Student: What is the target, and where does the binder sit?

Tutor: It is a phosphatidylinositol-4-phosphate 5-kinase from Allomuricauda eckloniae, possibly just one domain. A nanobody is modelled against strands rich in aromatic side chains, with charged residues among and around them. All structures and binding effects here come from computational prediction, not laboratory measurement.

Student: The target sequence is: MIQKQLKHKTAGEYLTFTNAKGSQMHYVGQVKNGKANGFGVAILSTGSRYVGDWKDNQRNGEGSFYWADGEYYTGHYVNDKRSGKGTYHWPNGEKFVGFWKDDERTGEGAFYGKKGDLVASGVWNHDELVVTNKP

The starting nanobody, numbered sequentially rather than by an antibody scheme, is: EVQLVESGGGLVQPGGSLRLSCAASGFTFAMYGLAWFRQAPGKEREFVAESKTFGSTNYGASVVGRFTMSRDDSKNTVYLQMNSLRAEDTAVYYCAARDKLKRYWEDAYWGQGTLVTVSS

Here is the predicted structure of the unmutated complex.
């Protein structure tokens, strides 16, 4: 699906490369000096995909990462890691809205249930809710 | 200060039933996925059941159709109803809680387990 859409909609170059974590990427998009740079889409052998900004073969800037099970993240990336403002989505409608650093929740955030109700909010540090706001 | 405490294990005859409970504290229960695993003597830990954030509960092939997992967020408790028990179900049963943002069970909190013995 994604490769068909990329060929049809985006006139970009195809690359295959391995990121620092050992994941193999099948990339279509903008290229500079033989590396993913600019806007593009990559698919992993697991069926996961990323759509967004790249710098030198790393996710960097605004983007969305979709896991095969339907979970996804939309927000900022720095050097292949979620960083800055971003939202994590579950298929049942649950979501976490907040800030990230090095793939970990860090700073203000809120978790919402499947009906859009606020379940928890406060301050995260290294993926742990360390200050809980009272409802 | 995270705690997961399993209970309800014991000795049961083949064909019988048991209901396991796992009481959780020290974290916001609604932000965690829950699962049951088991480990028989001399064997690797085996997946039993997992409560996903969406869709139906996933079951291990050896227990599908006989075991039912449920959770009660108001009581911070997860249950495993085990029916039509067999000798091969003899194991220590573990409750695990994984932050919904984490994707691997090695990142989870684990209980100490409760022993189920199925014997004539």
């Amino acid at each position: 699906m994604i490769q068909k859409q990329l060929k049809h909609k985006t006139a970009g170059e195809y690359l295959t490369f391995t990121n620092a974590k050992g994941s193999q990427m099948h990339y279509v998009g903008q290229v500079k000096n033989g590396k993913a740079n600019g806007f593009g889409v990559a698919i992993l052998s697991t069926g996961s995909r990323y759509v967004g900004d790249w710098k030198d073969n790393q996710r960097n800037g605004e983007g969305s990462f979709y896991w095969a099970d339907g979970e996804y993240y939309t927000g900022h990336y720095v050097n292949d890691k979620r960083s800055g403002k971003g939202t994590y989505h579950w298929p049942n409608g649950e979501k976490f809205v907040g800030f990230w650093k090095d793939d970990e929740r860090t700073g203000e955030g809120a978790f919402y249930g499947k009906k859009g109700d606020l379940v928890a909010s406060g301050v995260w540090n290294h993926d742990e809710l360390v200050v809980t706001n009272k409802p | 200060e995270v705690q997961l405490v399993e209970s309800g294990g014991g000795l049961v005859q083949p064909g019988g039933s048991l209901r396991l409970s796992c009481a959780a504290s020290g974290f916001t229960f609604a932000m965690y996925g829950l699962a049951w695993f088991r480990q028989a003597p001399g064997k690797e830990r085996e997946f039993v059941a997992e409560s996903k954030t969406f869709g139906s509960t996933n079951y291990g092939a050896s227990v599908v159709g006989r075991f039912t997992m449920s959770r009660d967020d108001s009581k911070n408790t997860v249950y495993l109803q085990m029916n039509s028990l067999r000798a091969e179900d003899t194991a220590v049963y573990y409750c695990a809680a994984r932050d919904k943002l984490k994707r691997y069970w090695e990142d989870a909190y684990w209980g100490q387990g409760t022993l189920v013995t199925v014997s004539s």

What does F54L/D99A do to this binder?

Tutor: It ranks far worse, with no reliable pose. F54 in CDR2 originally rests against target D69 and P91, while D99 in CDR3 forms a salt bridge with target R105. Alanine cannot keep that bridge, a plausible cost, though neither swap is isolated.

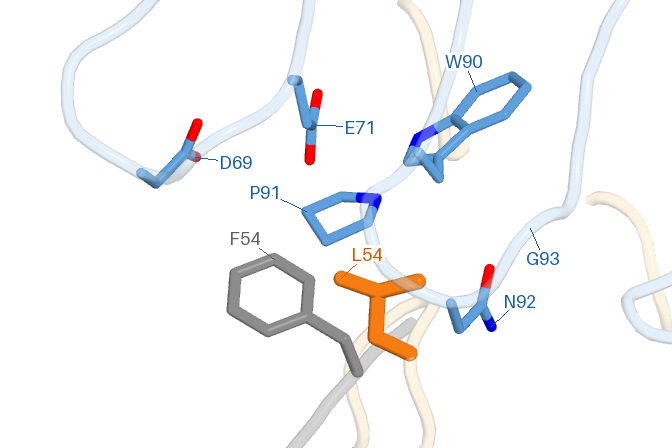
F54L overlaid on the earlier pose, with the old side chain gray, the new one orange and target residues, including D69 and P91, blue. These views use one predicted model apiece and draw its polar contacts as dashes; the text goes by what most predictions agree on, which may be fewer bonds.

Student: What about T53Y/F54L/L101D?

Tutor: Computed binding drops sharply, and the binder's placement becomes uncertain. In the starting design, T53 touches target W90 and N92, and L101 nestles among target Y88, W90, W100 and R105. Burying a charged aspartate in that largely aromatic pocket is probably costly.

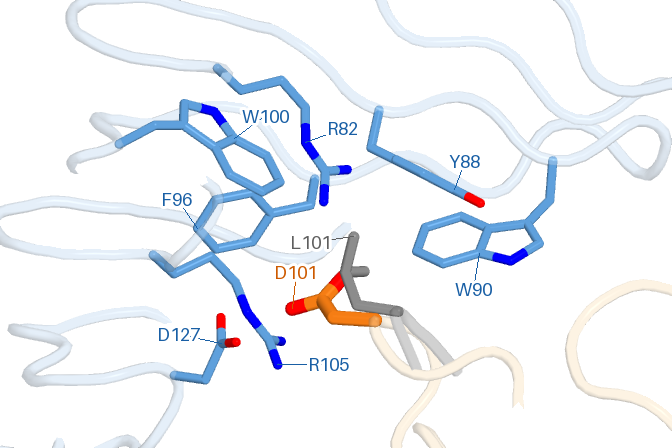
L101D overlaid on the earlier pose, among target Y88, W90, W100 and R105.

Student: And D99T/K100R?

Tutor: This variant badly underperforms in silico, giving no dependable pose. Binder K100 normally lies against target W90 and pairs with target E94. Arginine keeps the charge but changes shape, while threonine removes the charge facing target R105. Either could matter.

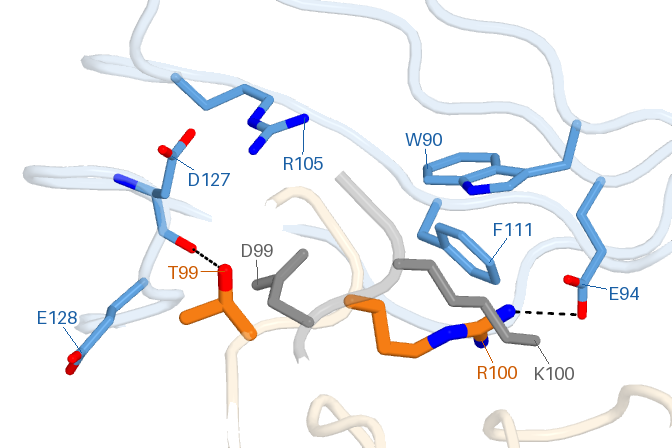
D99T/K100R beside target W90, E94 and R105.

Student: How does A30S/T53R/R103G fare?

Tutor: It is predicted to bind far more weakly, and its position is unresolved. Binder A30 only grazes the target, but R103 rests on target W67, bridges to D69 and E71, and hydrogen-bonds to Y88. Glycine offers none of this, which likely contributes.

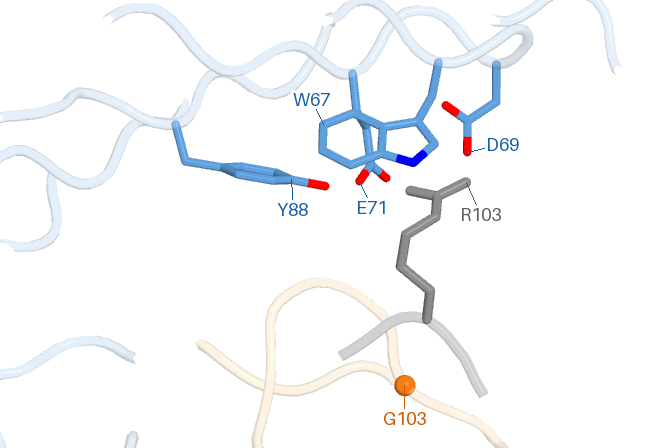
R103G overlaid on the earlier pose, near target W67, D69, E71 and Y88.

Student: What happens with M31W/D99Y?

Tutor: The modelled interface deteriorates severely, leaving no trustworthy pose. M31 in CDR1 fits against target F111 and W124, where rigid tryptophan may be too bulky. Tyrosine also gives up the salt bridge to target R105.

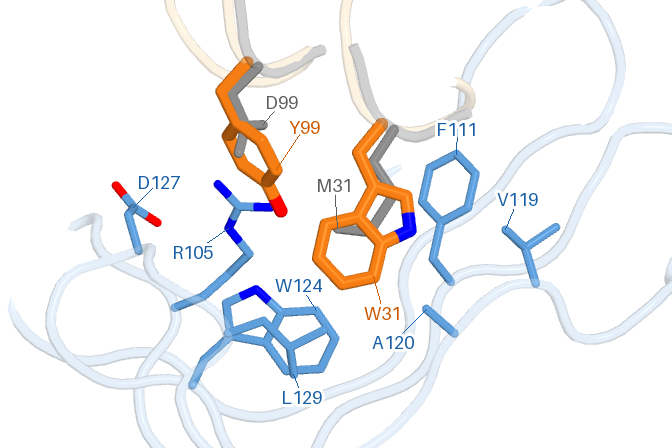
M31W/D99Y overlaid on the earlier pose, near target R105, F111 and W124.

Student: And G55D/L101I?

Tutor: Computed binding goes up, making this the current lead. Binder G55 has no stable partner, whereas D55 forms a salt bridge with target K114. Binder K52 also gains one with target E71. Isoleucine keeps leucine's pocket neighbours, so the added charge pairs may explain the gain, although the swaps are not separated.

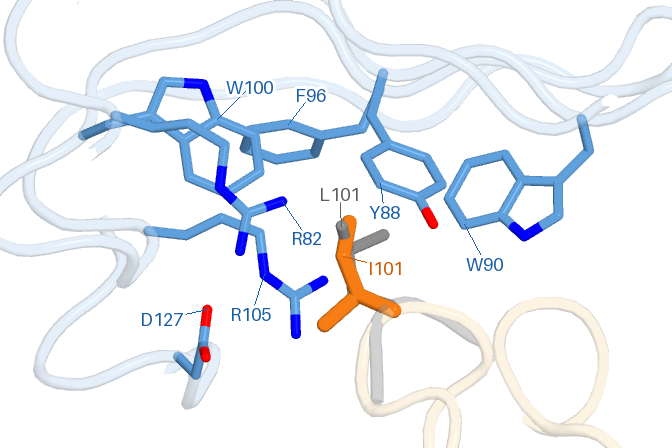
L101I among target Y88, W90, W100 and R105.

Student: Building on that, what does I101Q/R103F do?

Tutor: It ranks far worse than the current lead and cannot be placed reliably. Glutamine brings a polar amide to the aromatic pocket, and phenylalanine cannot form salt bridges with target D69 and E71. Both look like chemical mismatches.

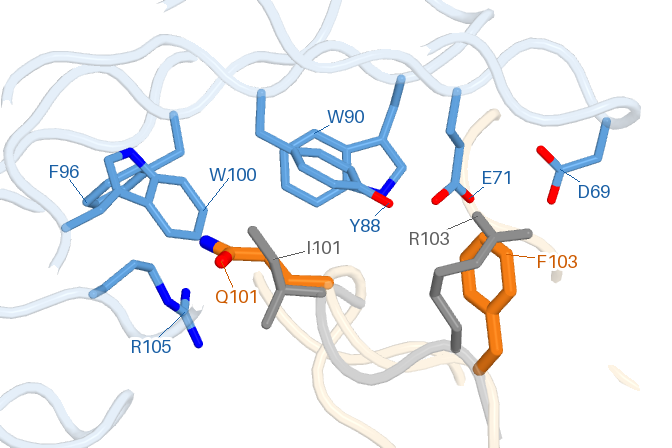
I101Q/R103F overlaid on the earlier pose, near target D69, E71, Y88 and W90.

Student: How about T28I/D99F?

Tutor: Computed binding falls steeply, with no credible pose. Binder T28 only skims target V119, A120 and L129, so losing the aspartate opposite target R105 seems the likelier cause.

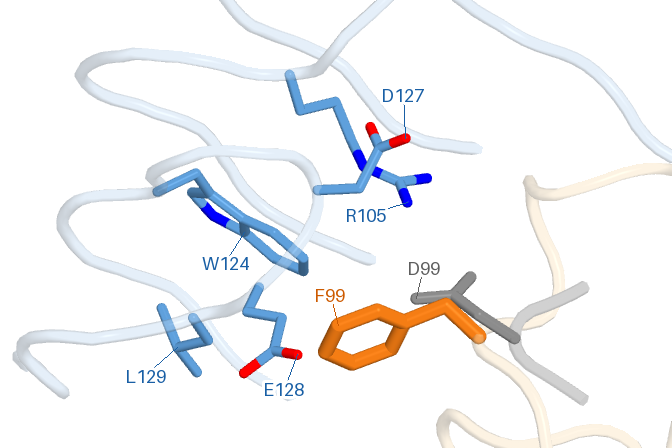
D99F near target R105, W124 and D127.

Student: And T28I/L34M/T53N?

Tutor: This variant ranks better and becomes the current lead. Binder I28 skims the same residues as threonine, and position 34 still has no lasting target contact. Position 53 only brushes target N92 and E94, both before and after. The contacts do not explain the gain.

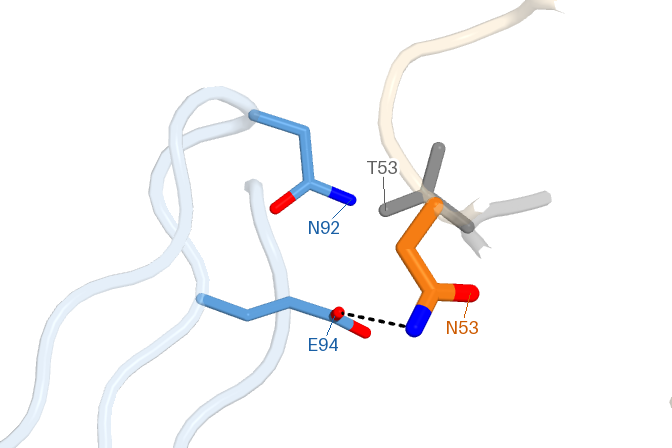
T53N beside target N92 and E94.

Student: What does K100M/I101M do?

Tutor: The modelled interface deteriorates greatly. Binder M100 still meets target W90 and adds F111, but loses the salt bridge to E94 and a backbone hydrogen bond to W90. Binder M101 keeps the pocket contacts and adds target F96. Extra nonpolar contact apparently cannot replace the polar links, though methionine's flexibility may also cost something.

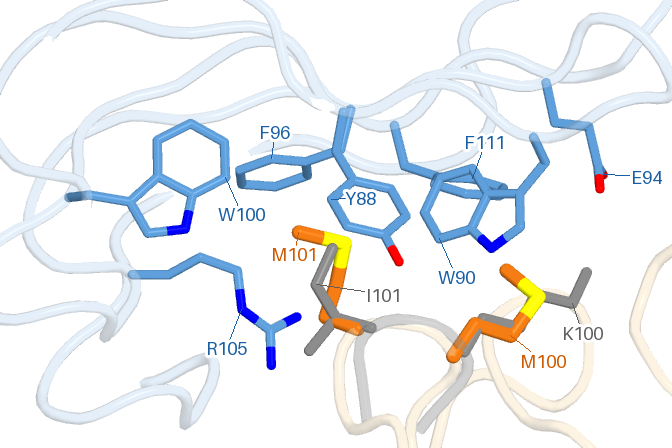
K100M/I101M near target W90, E94, F96 and F111.

Student: What about N53F/I101L/Y109T?

Tutor: It is predicted to bind more weakly. Binder F53 gains contact with target P91 and N92, L101 trades target W100 for F96, and T109 loses tyrosine's faint touch on target E128. Leucine also occupies the pocket in the starting design, so no culprit is clear.

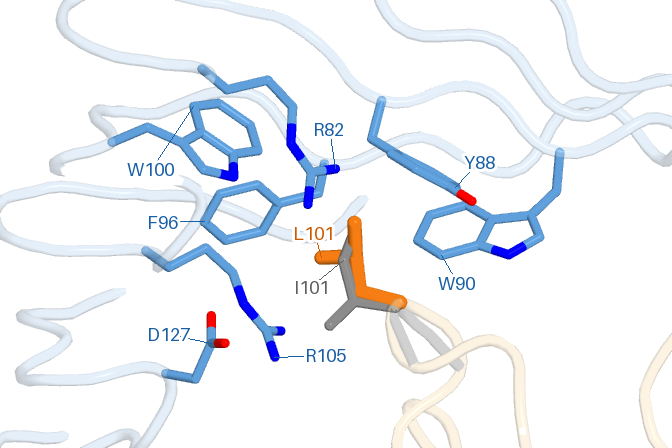
I101L among target Y88, W90, F96 and W100.

Student: And G33A/F54V?

Tutor: It outperforms the current lead in silico and replaces it. Binder position 33 makes no stable target contact either way. Valine gives up phenylalanine's packing against target W90 and P91 and merely grazes K114. Elsewhere, binder K52 gains a salt bridge to target D69, D55 a hydrogen bond to target N92, and I101 contact with target F96. Binder K100 loses its backbone hydrogen bond to target W90, and K102 its bridge to target D127. Perhaps the smaller side chain lets the loops settle more favourably.

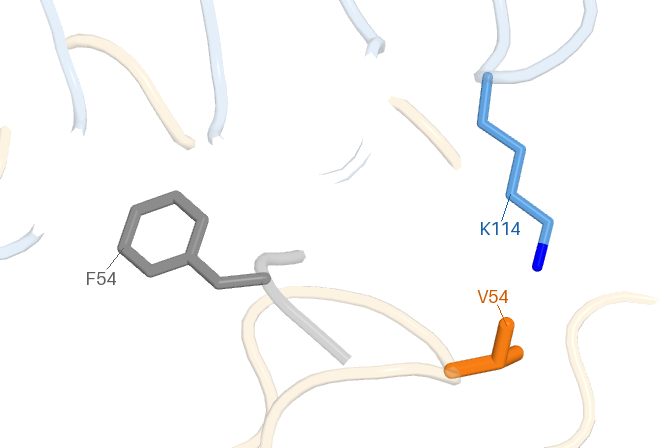
F54V near target K114, with the old binder overlaid on the new pose.

Student: How does I101Y/R103Y compare?

Tutor: It ranks far worse. Binder Y101 hydrogen-bonds to target R82 and the backbone of target D103, but leaves W90 and F96. Binder Y103 hardly reaches target W67 and Y88, both of arginine's salt bridges vanish, and binder D55 loses target N92. The new hydrogen bonds apparently fail to compensate.

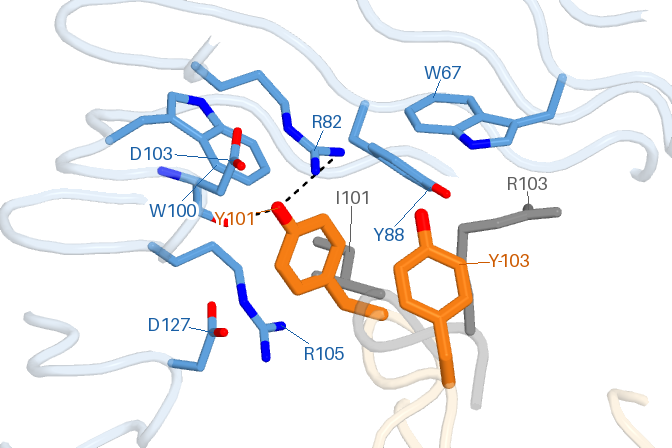
I101Y/R103Y near target W67, R82, Y88 and D103.

Student: And I101F/R103S?

Tutor: Computed binding goes down dramatically. Binder F101 retains the pocket contacts except target W100, while S103 has no steady partner. Losing arginine's hold on target W67, D69 and E71 is probably the larger cost.

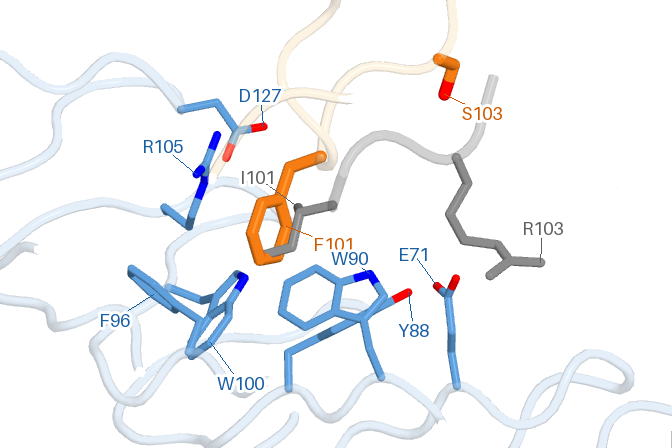
I101F/R103S near target E71, Y88, W90 and F96.

Student: What comes of D55Y/I101V/R103G?

Tutor: It is predicted to bind much more weakly, with no settled pose. The swaps remove the charges that pair with target K114, D69 and E71, and valine offers less bulk to fill the pocket. All three may contribute.

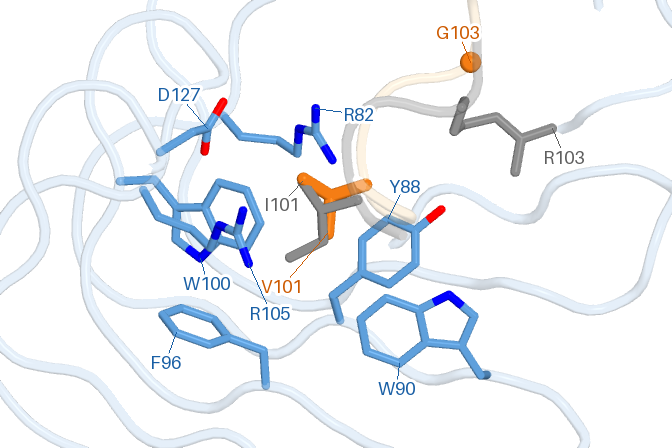
I101V/R103G with target Y88, W90, F96 and W100.

Student: And A30V/D99T?

Tutor: This variant underperforms in silico. Binder V30 sits more firmly against target V119, and binder Y32 and Y109 gain hydrogen bonds to target E128. However, T99 loses the bridge to target R105, D55 parts from target N92, and I101 from target F96. A pose can thus survive without D99, but the losses seem to outweigh the gains.

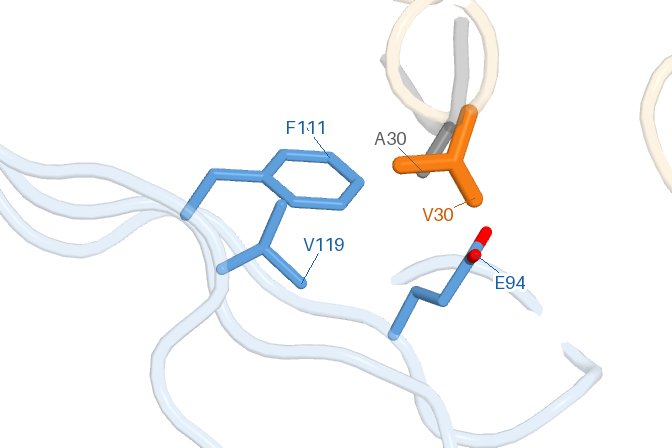
A30V near target E94, F111 and V119.

Student: Which design is best overall?

Tutor: The one carrying T28I/G33A/L34M/T53N/F54V/G55D/L101I. It ranks far better than the start and has a confidently predicted interface.

Its sequence is: EVQLVESGGGLVQPGGSLRLSCAASGFIFAMYAMAWFRQAPGKEREFVAESKNVDSTNYGASVVGRFTMSRDDSKNTVYLQMNSLRAEDTAVYYCAARDKIKRYWEDAYWGQGTLVTVSS

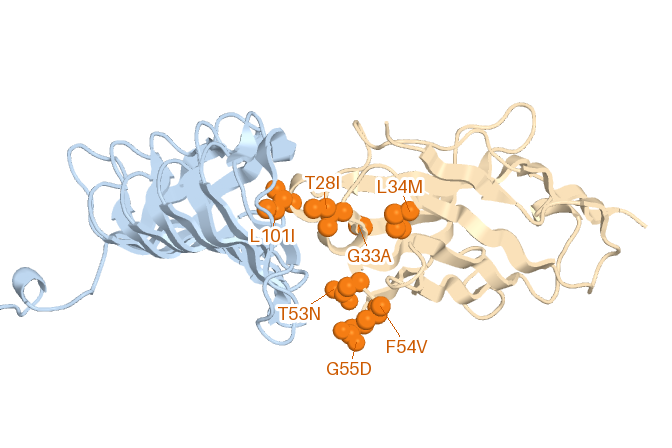
The final complex, with the target pale blue, the binder pale orange and side chains differing from the start as orange spheres.

Student: So what does this target want from a binder?

Tutor: The predictions favor a hydrophobic centre surrounded by matched charges. Binder position 101 suits a medium aliphatic side chain, isoleucine in the best design, against target Y88, W90, F96 and W100. Binder M31 covers target F111 and W124.

Around them, the favored pairings are binder R103 and K52 with target D69 and E71, binder K100 with target E94, binder D99 with target R105, and binder D55 with target K114. Binder position 54 does not need an aromatic ring.

The predictions argue against polar side chains at binder position 101 and against removing the charge at 99, 100 or 103. Every such variant ranks worse, even when it gains other contacts. Because the swaps always come in groups, these preferences for individual positions remain inferences.